Designing a nanobody against an ASCH domain-containing protein

A site built from β-strands and acidic loops poses a problem of exchange. Its backbone groups and charged side chains are already well served by water, and a binder must repay whatever water it displaces with hydrogen bonds, ion pairs or buried nonpolar surface. Our target, an ASCH domain-containing protein from Lactobacillaceae, presents such a site to a 122-residue nanobody. All structures here are computed, and every verdict on binding is a prediction drawn from a modeled interface, with nothing measured.

Target sequence: MDIRLDDELFEKISAGTKTVEVFLNDDQMKHFGVGDTLAIHRASNEDDYILTSAWSIKKCRSIAEVYQKFSEKAVGLSSKELARLYPAEKVKRHGLLAIKIKLLKPNYE

Starting nanobody: QVQLVESGGGSVQAGGSLRLSCAASGSTISTYFMGWYRQAPGKQRELVAAIASGGRAGYADFVKGRFTISRDNAKNTVYLQMNSLKPEDTAVYYCKAARFGGDGGYPTQDYWGQGTQVTVSS

Numbering runs sequentially along each chain and follows no antibody scheme. At the outset, the binder's CDR2 lies along target Asp47 to Tyr49, its CDR3 meets target Asp2 to Arg4, and its framework Leu47 rests on target Thr37 and Leu51. Each design mutates the best one so far, called the incumbent, and is compared with it.

1. The first design combines K96Y and F100L in CDR3. Binder Lys96 forms a salt bridge with target Asp2, while Phe100 lies against target Asp2, Ile3, Arg4, His41 and Glu46. Once these mutations are introduced, the predicted interaction weakens. The complex cannot be modeled reliably, so losing the charge, the ring or both could be responsible.

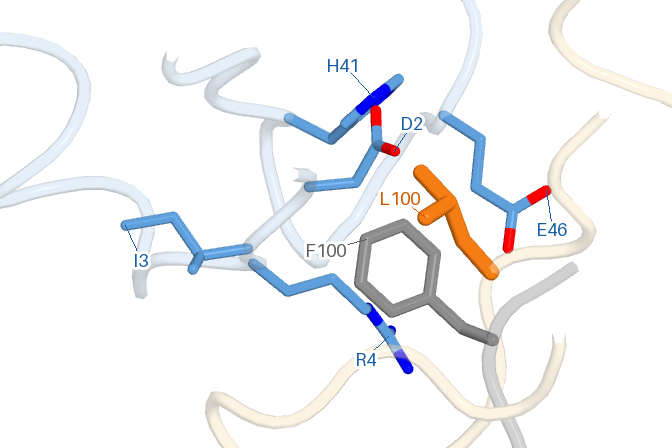
F100L beside target Asp2, Ile3, Arg4, His41 and Glu46, with the old side chain gray, the new one orange and target residues blue. These views use one predicted model apiece and draw its polar contacts as dashes; some don't hold up in repeat predictions, and the text doesn't count them.

2. A57S accompanies F100N. Binder Ala57 only grazes target Tyr49, Pro106 and Tyr108, whereas Phe100 has the broad contact just described. This variant is predicted to be a weaker binder than the incumbent. Its placement is uncertain; a small amide may substitute poorly for a ring, but the mutations are not separated.

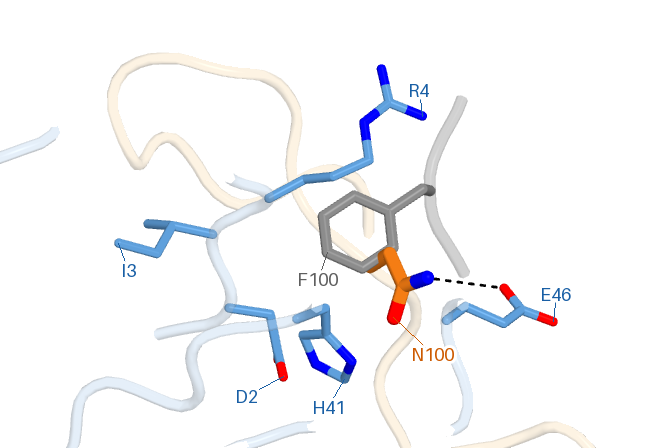
F100N with target Asp2, Ile3, Arg4, His41 and Glu46.

3. Next come A50L in CDR2 and Y106F in CDR3. Binder Ala50 brushes target Tyr49, and Tyr106 has no stable contact. The pair greatly boosts predicted affinity, and this design becomes the incumbent. Leu50 lies against target Tyr49 and makes a backbone hydrogen bond to it. Phe106 settles among target Met1, Ile3, Phe23, Gln28 and Met29, while binder Gly102 and Gly104 gain backbone hydrogen bonds to target Arg4. Covering this largely nonpolar patch plausibly helps, though either mutation may contribute.

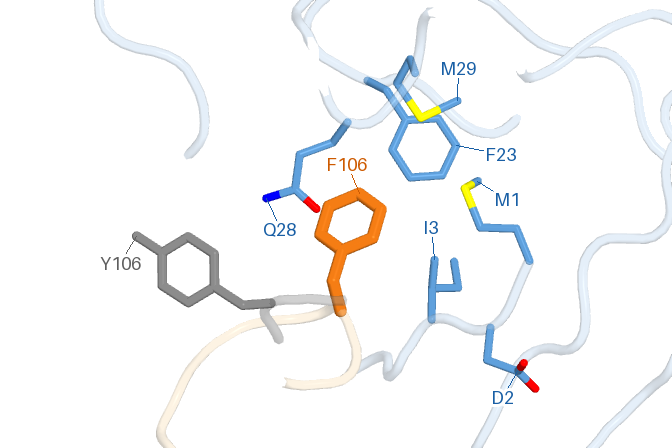
Y106F with target Met1, Ile3, Phe23, Gln28 and Met29.

4. L50E and Y59T both alter CDR2. Binder Leu50 contacts target Tyr49, and Tyr59 skims target Leu51. With both in place, the modeled interaction weakens sharply. Glu50 keeps the Tyr49 contacts and hydrogen-bonds to target His41, but brings its negative charge near target Asp2. Repulsion may outweigh the new bond, although Thr59, which makes only glancing contacts, could share the cost.

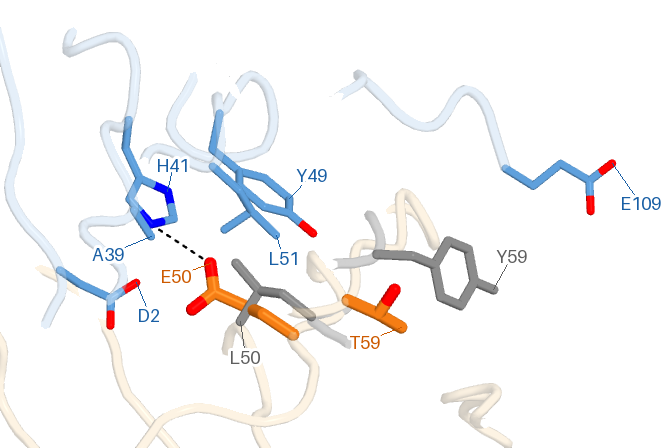
L50E and Y59T with target Asp2, His41, Tyr49 and Leu51.

5. F100S alone replaces the binder ring that spans target Asp2 to Arg4, His41 and Glu46. The variant is expected to bind far more weakly than the incumbent. No dependable arrangement emerges, but the single mutation shows that position 100 matters. Serine is presumably too small to bridge these parts of the target.

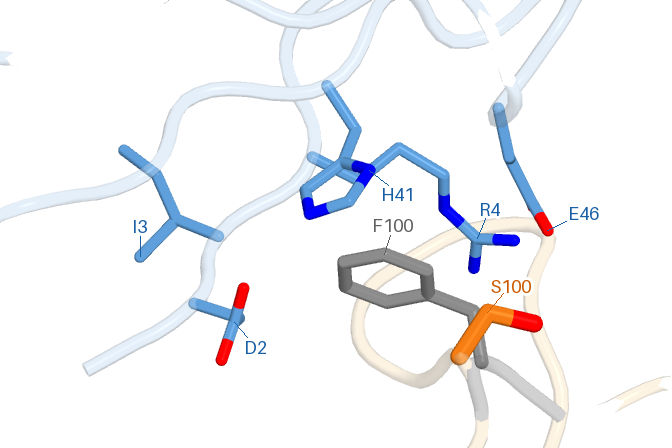
F100S, laid onto the earlier design's pose, with target Asp2, Ile3, Arg4, His41 and Glu46.

6. G54L is paired with D103T. Binder Gly54 makes a backbone hydrogen bond to target Asp47, and Asp103 lightly contacts target Arg4. These mutations severely compromise predicted affinity. The binder's position becomes uncertain. Glycine permits backbone angles that leucine resists, so a distorted CDR2 turn is one possibility.

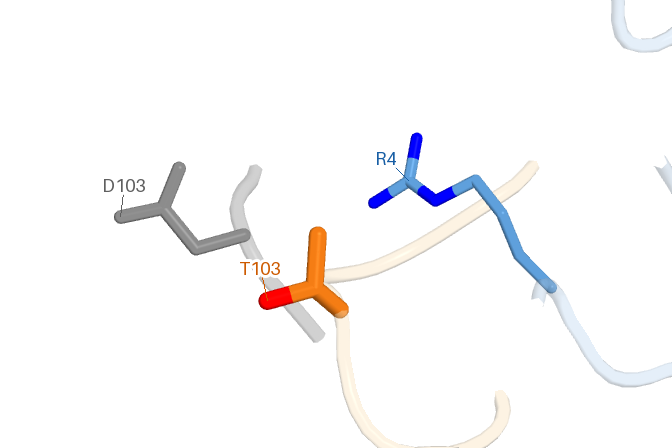
D103T, laid onto the earlier design's pose, with target Arg4.

7. R56M changes a CDR2 arginine that forms a salt bridge with target Asp48, lies along target Tyr49 and hydrogen-bonds to it through the backbone. Once methionine is introduced, the computed interaction weakens. Met56 retains the Tyr49 contacts and reaches target Tyr108, and binder Tyr59 meets target Asn107. The added packing apparently cannot repay the lost ion pair.

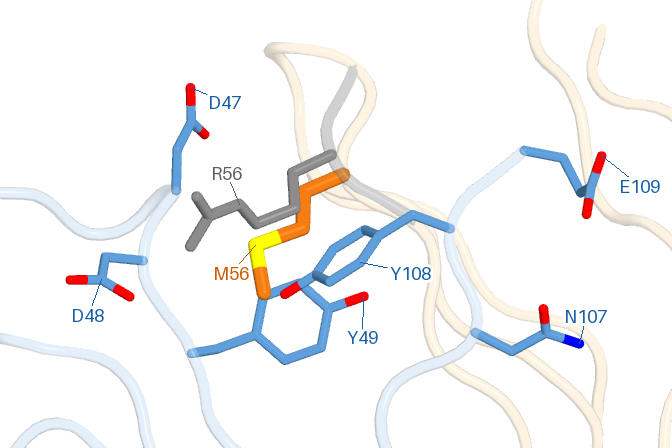
R56M with target Asp47, Asp48, Tyr49 and Tyr108.

8. G58I adds a branched side chain where binder Gly58 makes a backbone hydrogen bond to target Tyr49. This variant is a much weaker predicted binder than the incumbent. Ile58 touches target Tyr49 and Leu51, but the hydrogen bond disappears, and binder Arg56 shifts its packing from target Tyr49 to Tyr108. The extra bulk probably disturbs the close approach of the two chains.

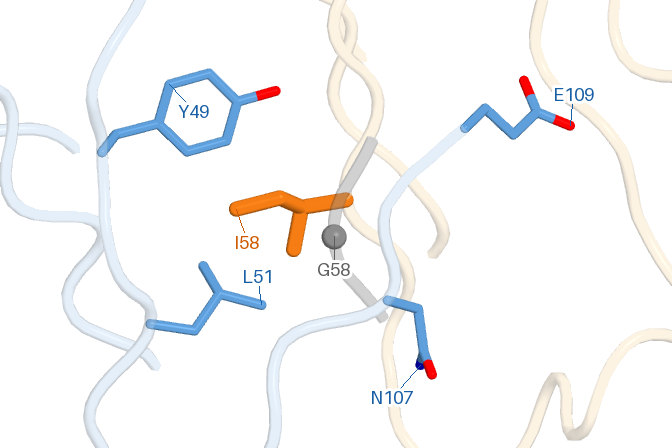
G58I with target Tyr49, Leu51, Asn107 and Glu109.

9. F106Y restores a hydroxyl to the binder ring that sits among target Met1, Ile3, Phe23, Gln28 and Met29. The mutation compromises predicted affinity. Tyr106 keeps four of these neighbors but loses Met29, suggesting that a polar tip suits this patch poorly. This isolates a benefit of Phe106, though it need not explain the whole gain in design 3.

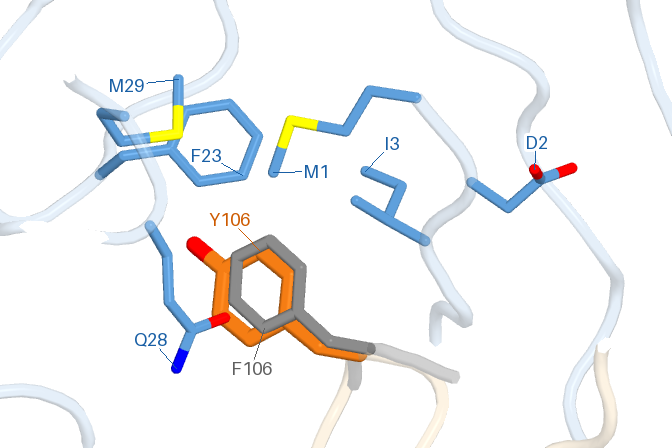
F106Y with target Met1, Ile3, Phe23, Gln28 and Met29.

10. G105L alters a CDR3 glycine whose main chain hydrogen-bonds to that of target Arg4. Once leucine is introduced, the modeled interaction strengthens, giving a new incumbent. Leu105 keeps the bond and nestles against target Ile3 and Phe23. Binder Arg56 also regains a hydrogen bond to the target Tyr49 backbone, and Tyr59 meets target Asn107. The likely advantage is more buried nonpolar surface with the backbone pairing intact.

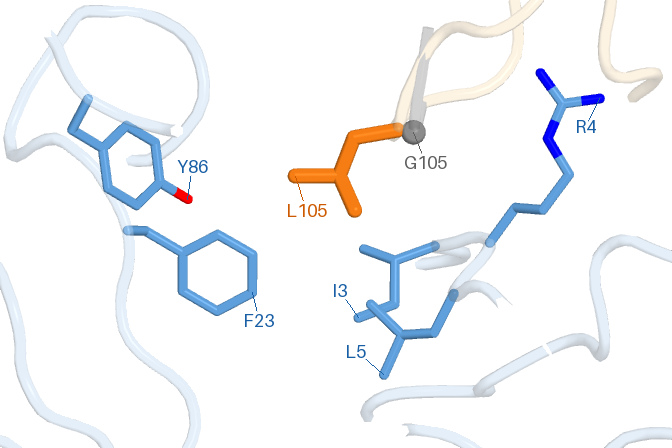
G105L with target Ile3, Arg4, Leu5, Phe23 and Tyr86.

11. F33Y adds a hydroxyl to the CDR1 ring resting on target His41. The variant is predicted to bind far more weakly than the incumbent. Yet Tyr33 retains His41, touches target Glu46 and hydrogen-bonds to the backbone of target Glu46 and Asp47. The contacts do not explain the loss; perhaps desolvating the hydroxyl costs more than its bonds return.

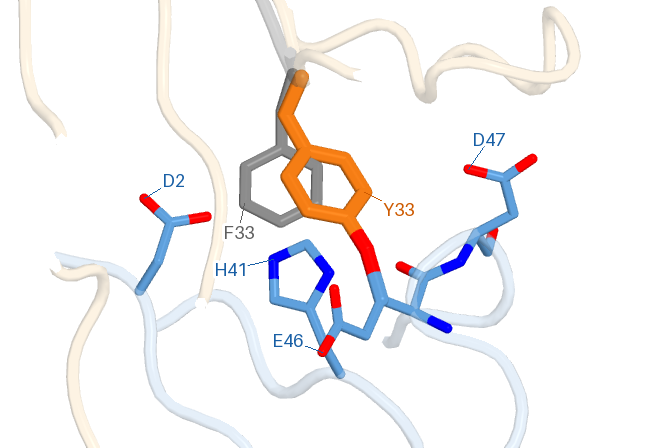
F33Y with target Asp2, His41, Glu46 and Asp47.

12. S53E comes with D103G. Binder Ser53 hydrogen-bonds to target Asp47 through both backbone and side chain, and Asp103 grazes target Arg4. Together the mutations cut predicted affinity steeply. Glu53 keeps only the backbone bond and places a carboxylate near target Glu46 and Asp47, making repulsion a likely cause. Gly103 may contribute too, since binder Gly101 loses its bond to target Arg4 and Leu105 leaves target Ile3.

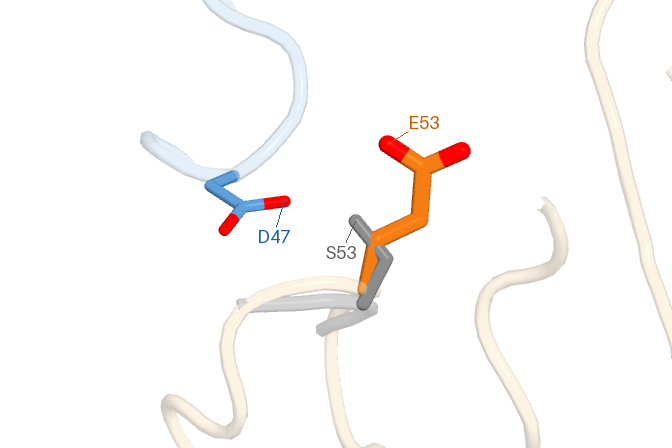
S53E with target Asp47.

13. F33A is combined with G101P. Binder Phe33 rests on target His41, and Gly101 makes a backbone hydrogen bond to target Arg4. Once both are introduced, the computed interaction weakens greatly. Ala33 scarcely reaches His41, Pro101 holds no lasting contact, and binder Arg56 loses part of its grip on target Tyr49. Alanine removes surface, while proline restricts the loop and lacks an amide hydrogen; either could be costly.

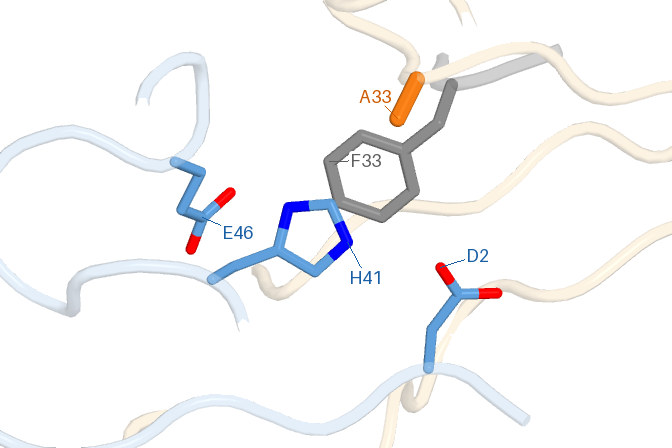
F33A with target Asp2, His41 and Glu46.

14. G54D and F100I revisit the binder glycine bonded to target Asp47 and the ring spanning target Asp2 to Arg4, His41 and Glu46. This variant is a far weaker predicted binder than the incumbent. With no trustworthy model of the complex, we can only suspect repulsion between acids, a strained turn or isoleucine's inability to replace a flat ring.

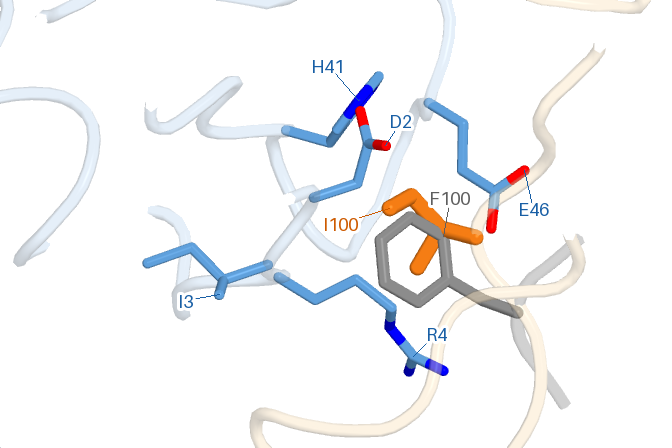
F100I with target Asp2, Ile3, Arg4, His41 and Glu46.

15. L50A, a reversion, accompanies D110E in CDR3. Binder Leu50 lies against target Tyr49 and bonds to it through the backbone, while Asp110 has no persistent contact. The pair boosts predicted affinity, and both mutations pass into the new incumbent. Ala50 keeps the backbone bond, and binder Phe33 regains target Tyr49, perhaps because room is freed. However, Glu110 approaches the like charge of target Asp2, and binder Phe106 loses target Met1. The contacts explain the gain poorly, and neither mutation can claim it alone.

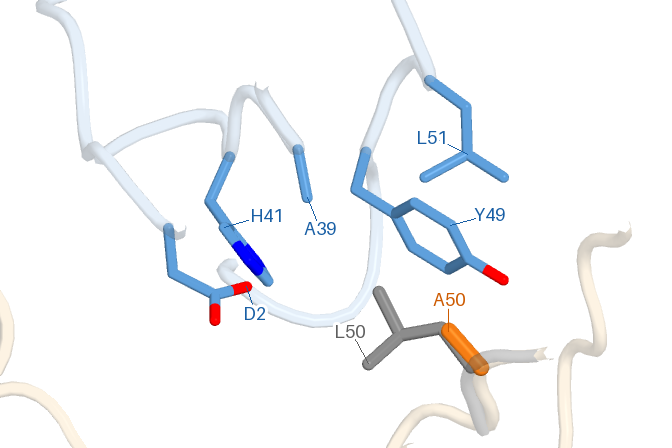
L50A with target Asp2, Ala39, His41, Tyr49 and Leu51.

16. S53N joins L105F. Binder Ser53 is doubly hydrogen-bonded to target Asp47, and Leu105 lies against target Ile3 and Phe23 while pairing with the Arg4 backbone. With these mutations introduced, the predicted interaction weakens. Both positions keep their backbone bonds, but Asn53 lacks the side-chain bond, and Phe105 turns to target Leu5, Leu85 and Tyr86. The missing bond, the relocated side chain or both may account for it.

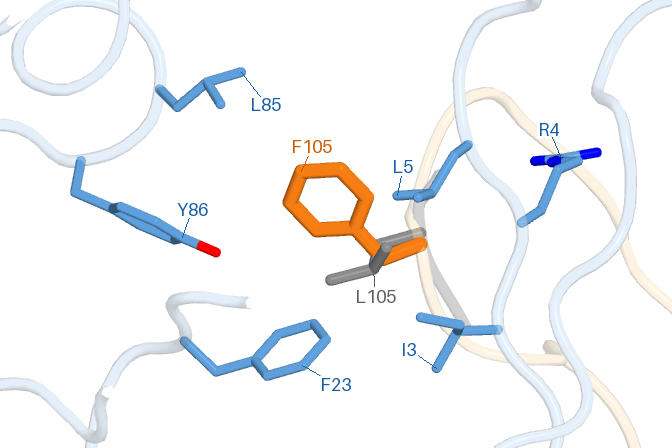
L105F with target Ile3, Arg4, Leu5, Phe23, Leu85 and Tyr86.

17. G102N changes another binder glycine with a backbone hydrogen bond to target Arg4. The variant is about the same as the incumbent in predicted binding, so the incumbent stays. Asn102 only brushes Arg4, but binder Asp103 takes up a backbone bond to it. The loop seems able to trade one bond for another.

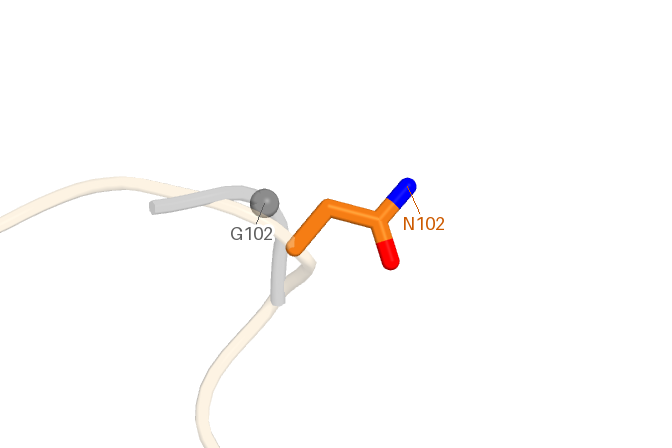
G102N, with no target residue close enough to be drawn.

18. R56H is paired with L105G. Binder Arg56 engages target Asp48 and Tyr49, and Leu105 contacts target Ile3, Arg4 and Phe23. The mutations badly compromise predicted affinity. His56 stays on Tyr49 but loses the salt bridge and the side-chain hydrogen bond, while Gly105 keeps only its backbone pairing. Designs 7 and 10 suggest that both losses count.

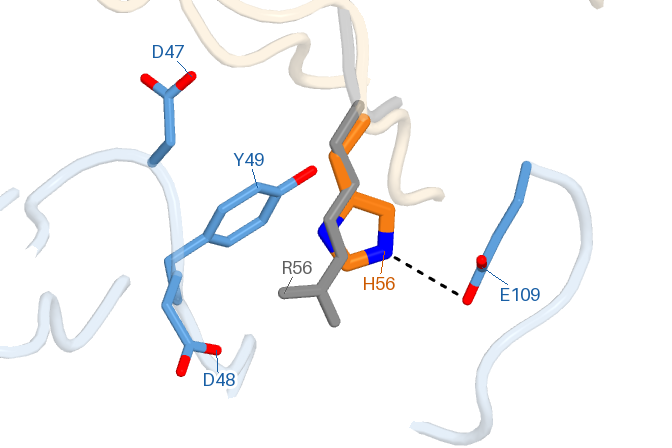
R56H with target Asp47, Asp48, Tyr49 and Glu109.

19. A52R and R56Y move an arginine within CDR2. Binder Ala52 fits against target Asp47 and Tyr49, and Arg56 holds target Asp48 and Tyr49. Once both are introduced, the modeled interaction weakens sharply. Arg52 touches Tyr49 but forms no salt bridge, and Tyr56 abandons its predecessor's partners for target Glu109. A positive charge near the acidic loop seems insufficient without the right geometry, though the two effects are not separated.

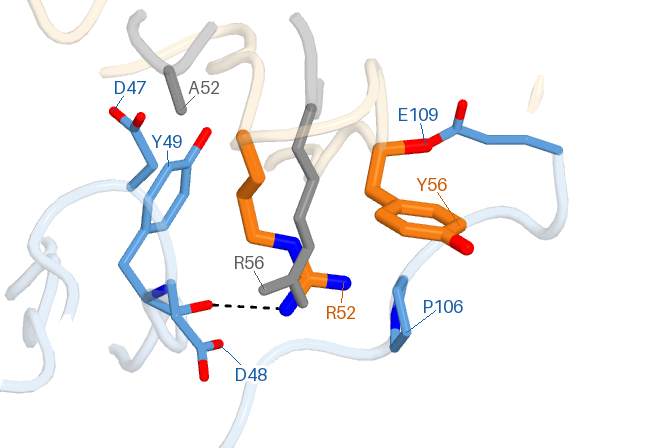
R56Y and A52R with target Asp47, Asp48, Tyr49 and Glu109.

The best design overall is design 15, which carries G105L, Y106F and D110E, with position 50 back at alanine. Its interface is modeled with confidence, and its predicted binding is far better than that of the starting nanobody.

Final nanobody: QVQLVESGGGSVQAGGSLRLSCAASGSTISTYFMGWYRQAPGKQRELVAAIASGGRAGYADFVKGRFTISRDNAKNTVYLQMNSLKPEDTAVYYCKAARFGGDGLFPTQEYWGQGTQVTVSS

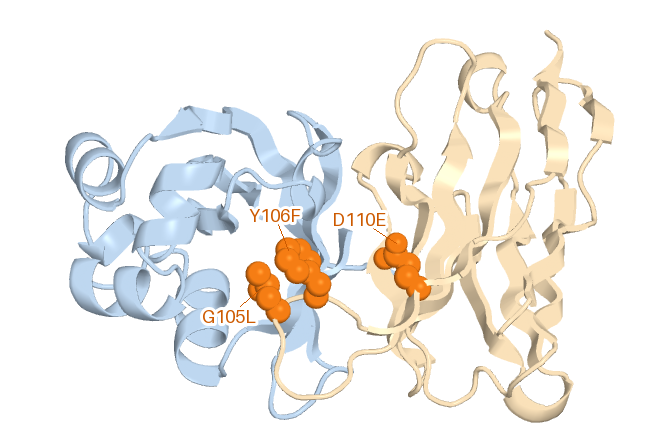
The whole final complex, with the target pale blue, the binder pale orange and the side chains that differ from the start as orange spheres.

What does this target want from a binder? In CDR3, the predictions favor an aromatic ring at 100 spanning target Asp2 to Arg4 and His41, with leucine at 105 and phenylalanine at 106 covering target Ile3 and Phe23. The surrounding glycine-rich loop supplies backbone bonds to target Arg4 and tolerates asparagine at 102. Binder Lys96 pairs with target Asp2, although its contribution, like that of Glu110, is never isolated.

Along target Asp47 to Tyr49, the predictions favor arginine at binder position 56 for the Asp48 salt bridge and glycine at 58 for close backbone contact, supported by phenylalanine at 33 against target His41. On the weaker evidence of paired mutations, they also favor small residues at 50, 52 and 54 and serine at 53.

They disfavor hydroxyls on the rings at binder positions 33 and 106, bulk at 58, loss of the ring at 100 and, more tentatively, proline at 101 or acids at 50, 53 and 54. Added contacts alone are a poor guide: the predictions favor extra nonpolar packing where it leaves the existing backbone bonds and salt bridges intact.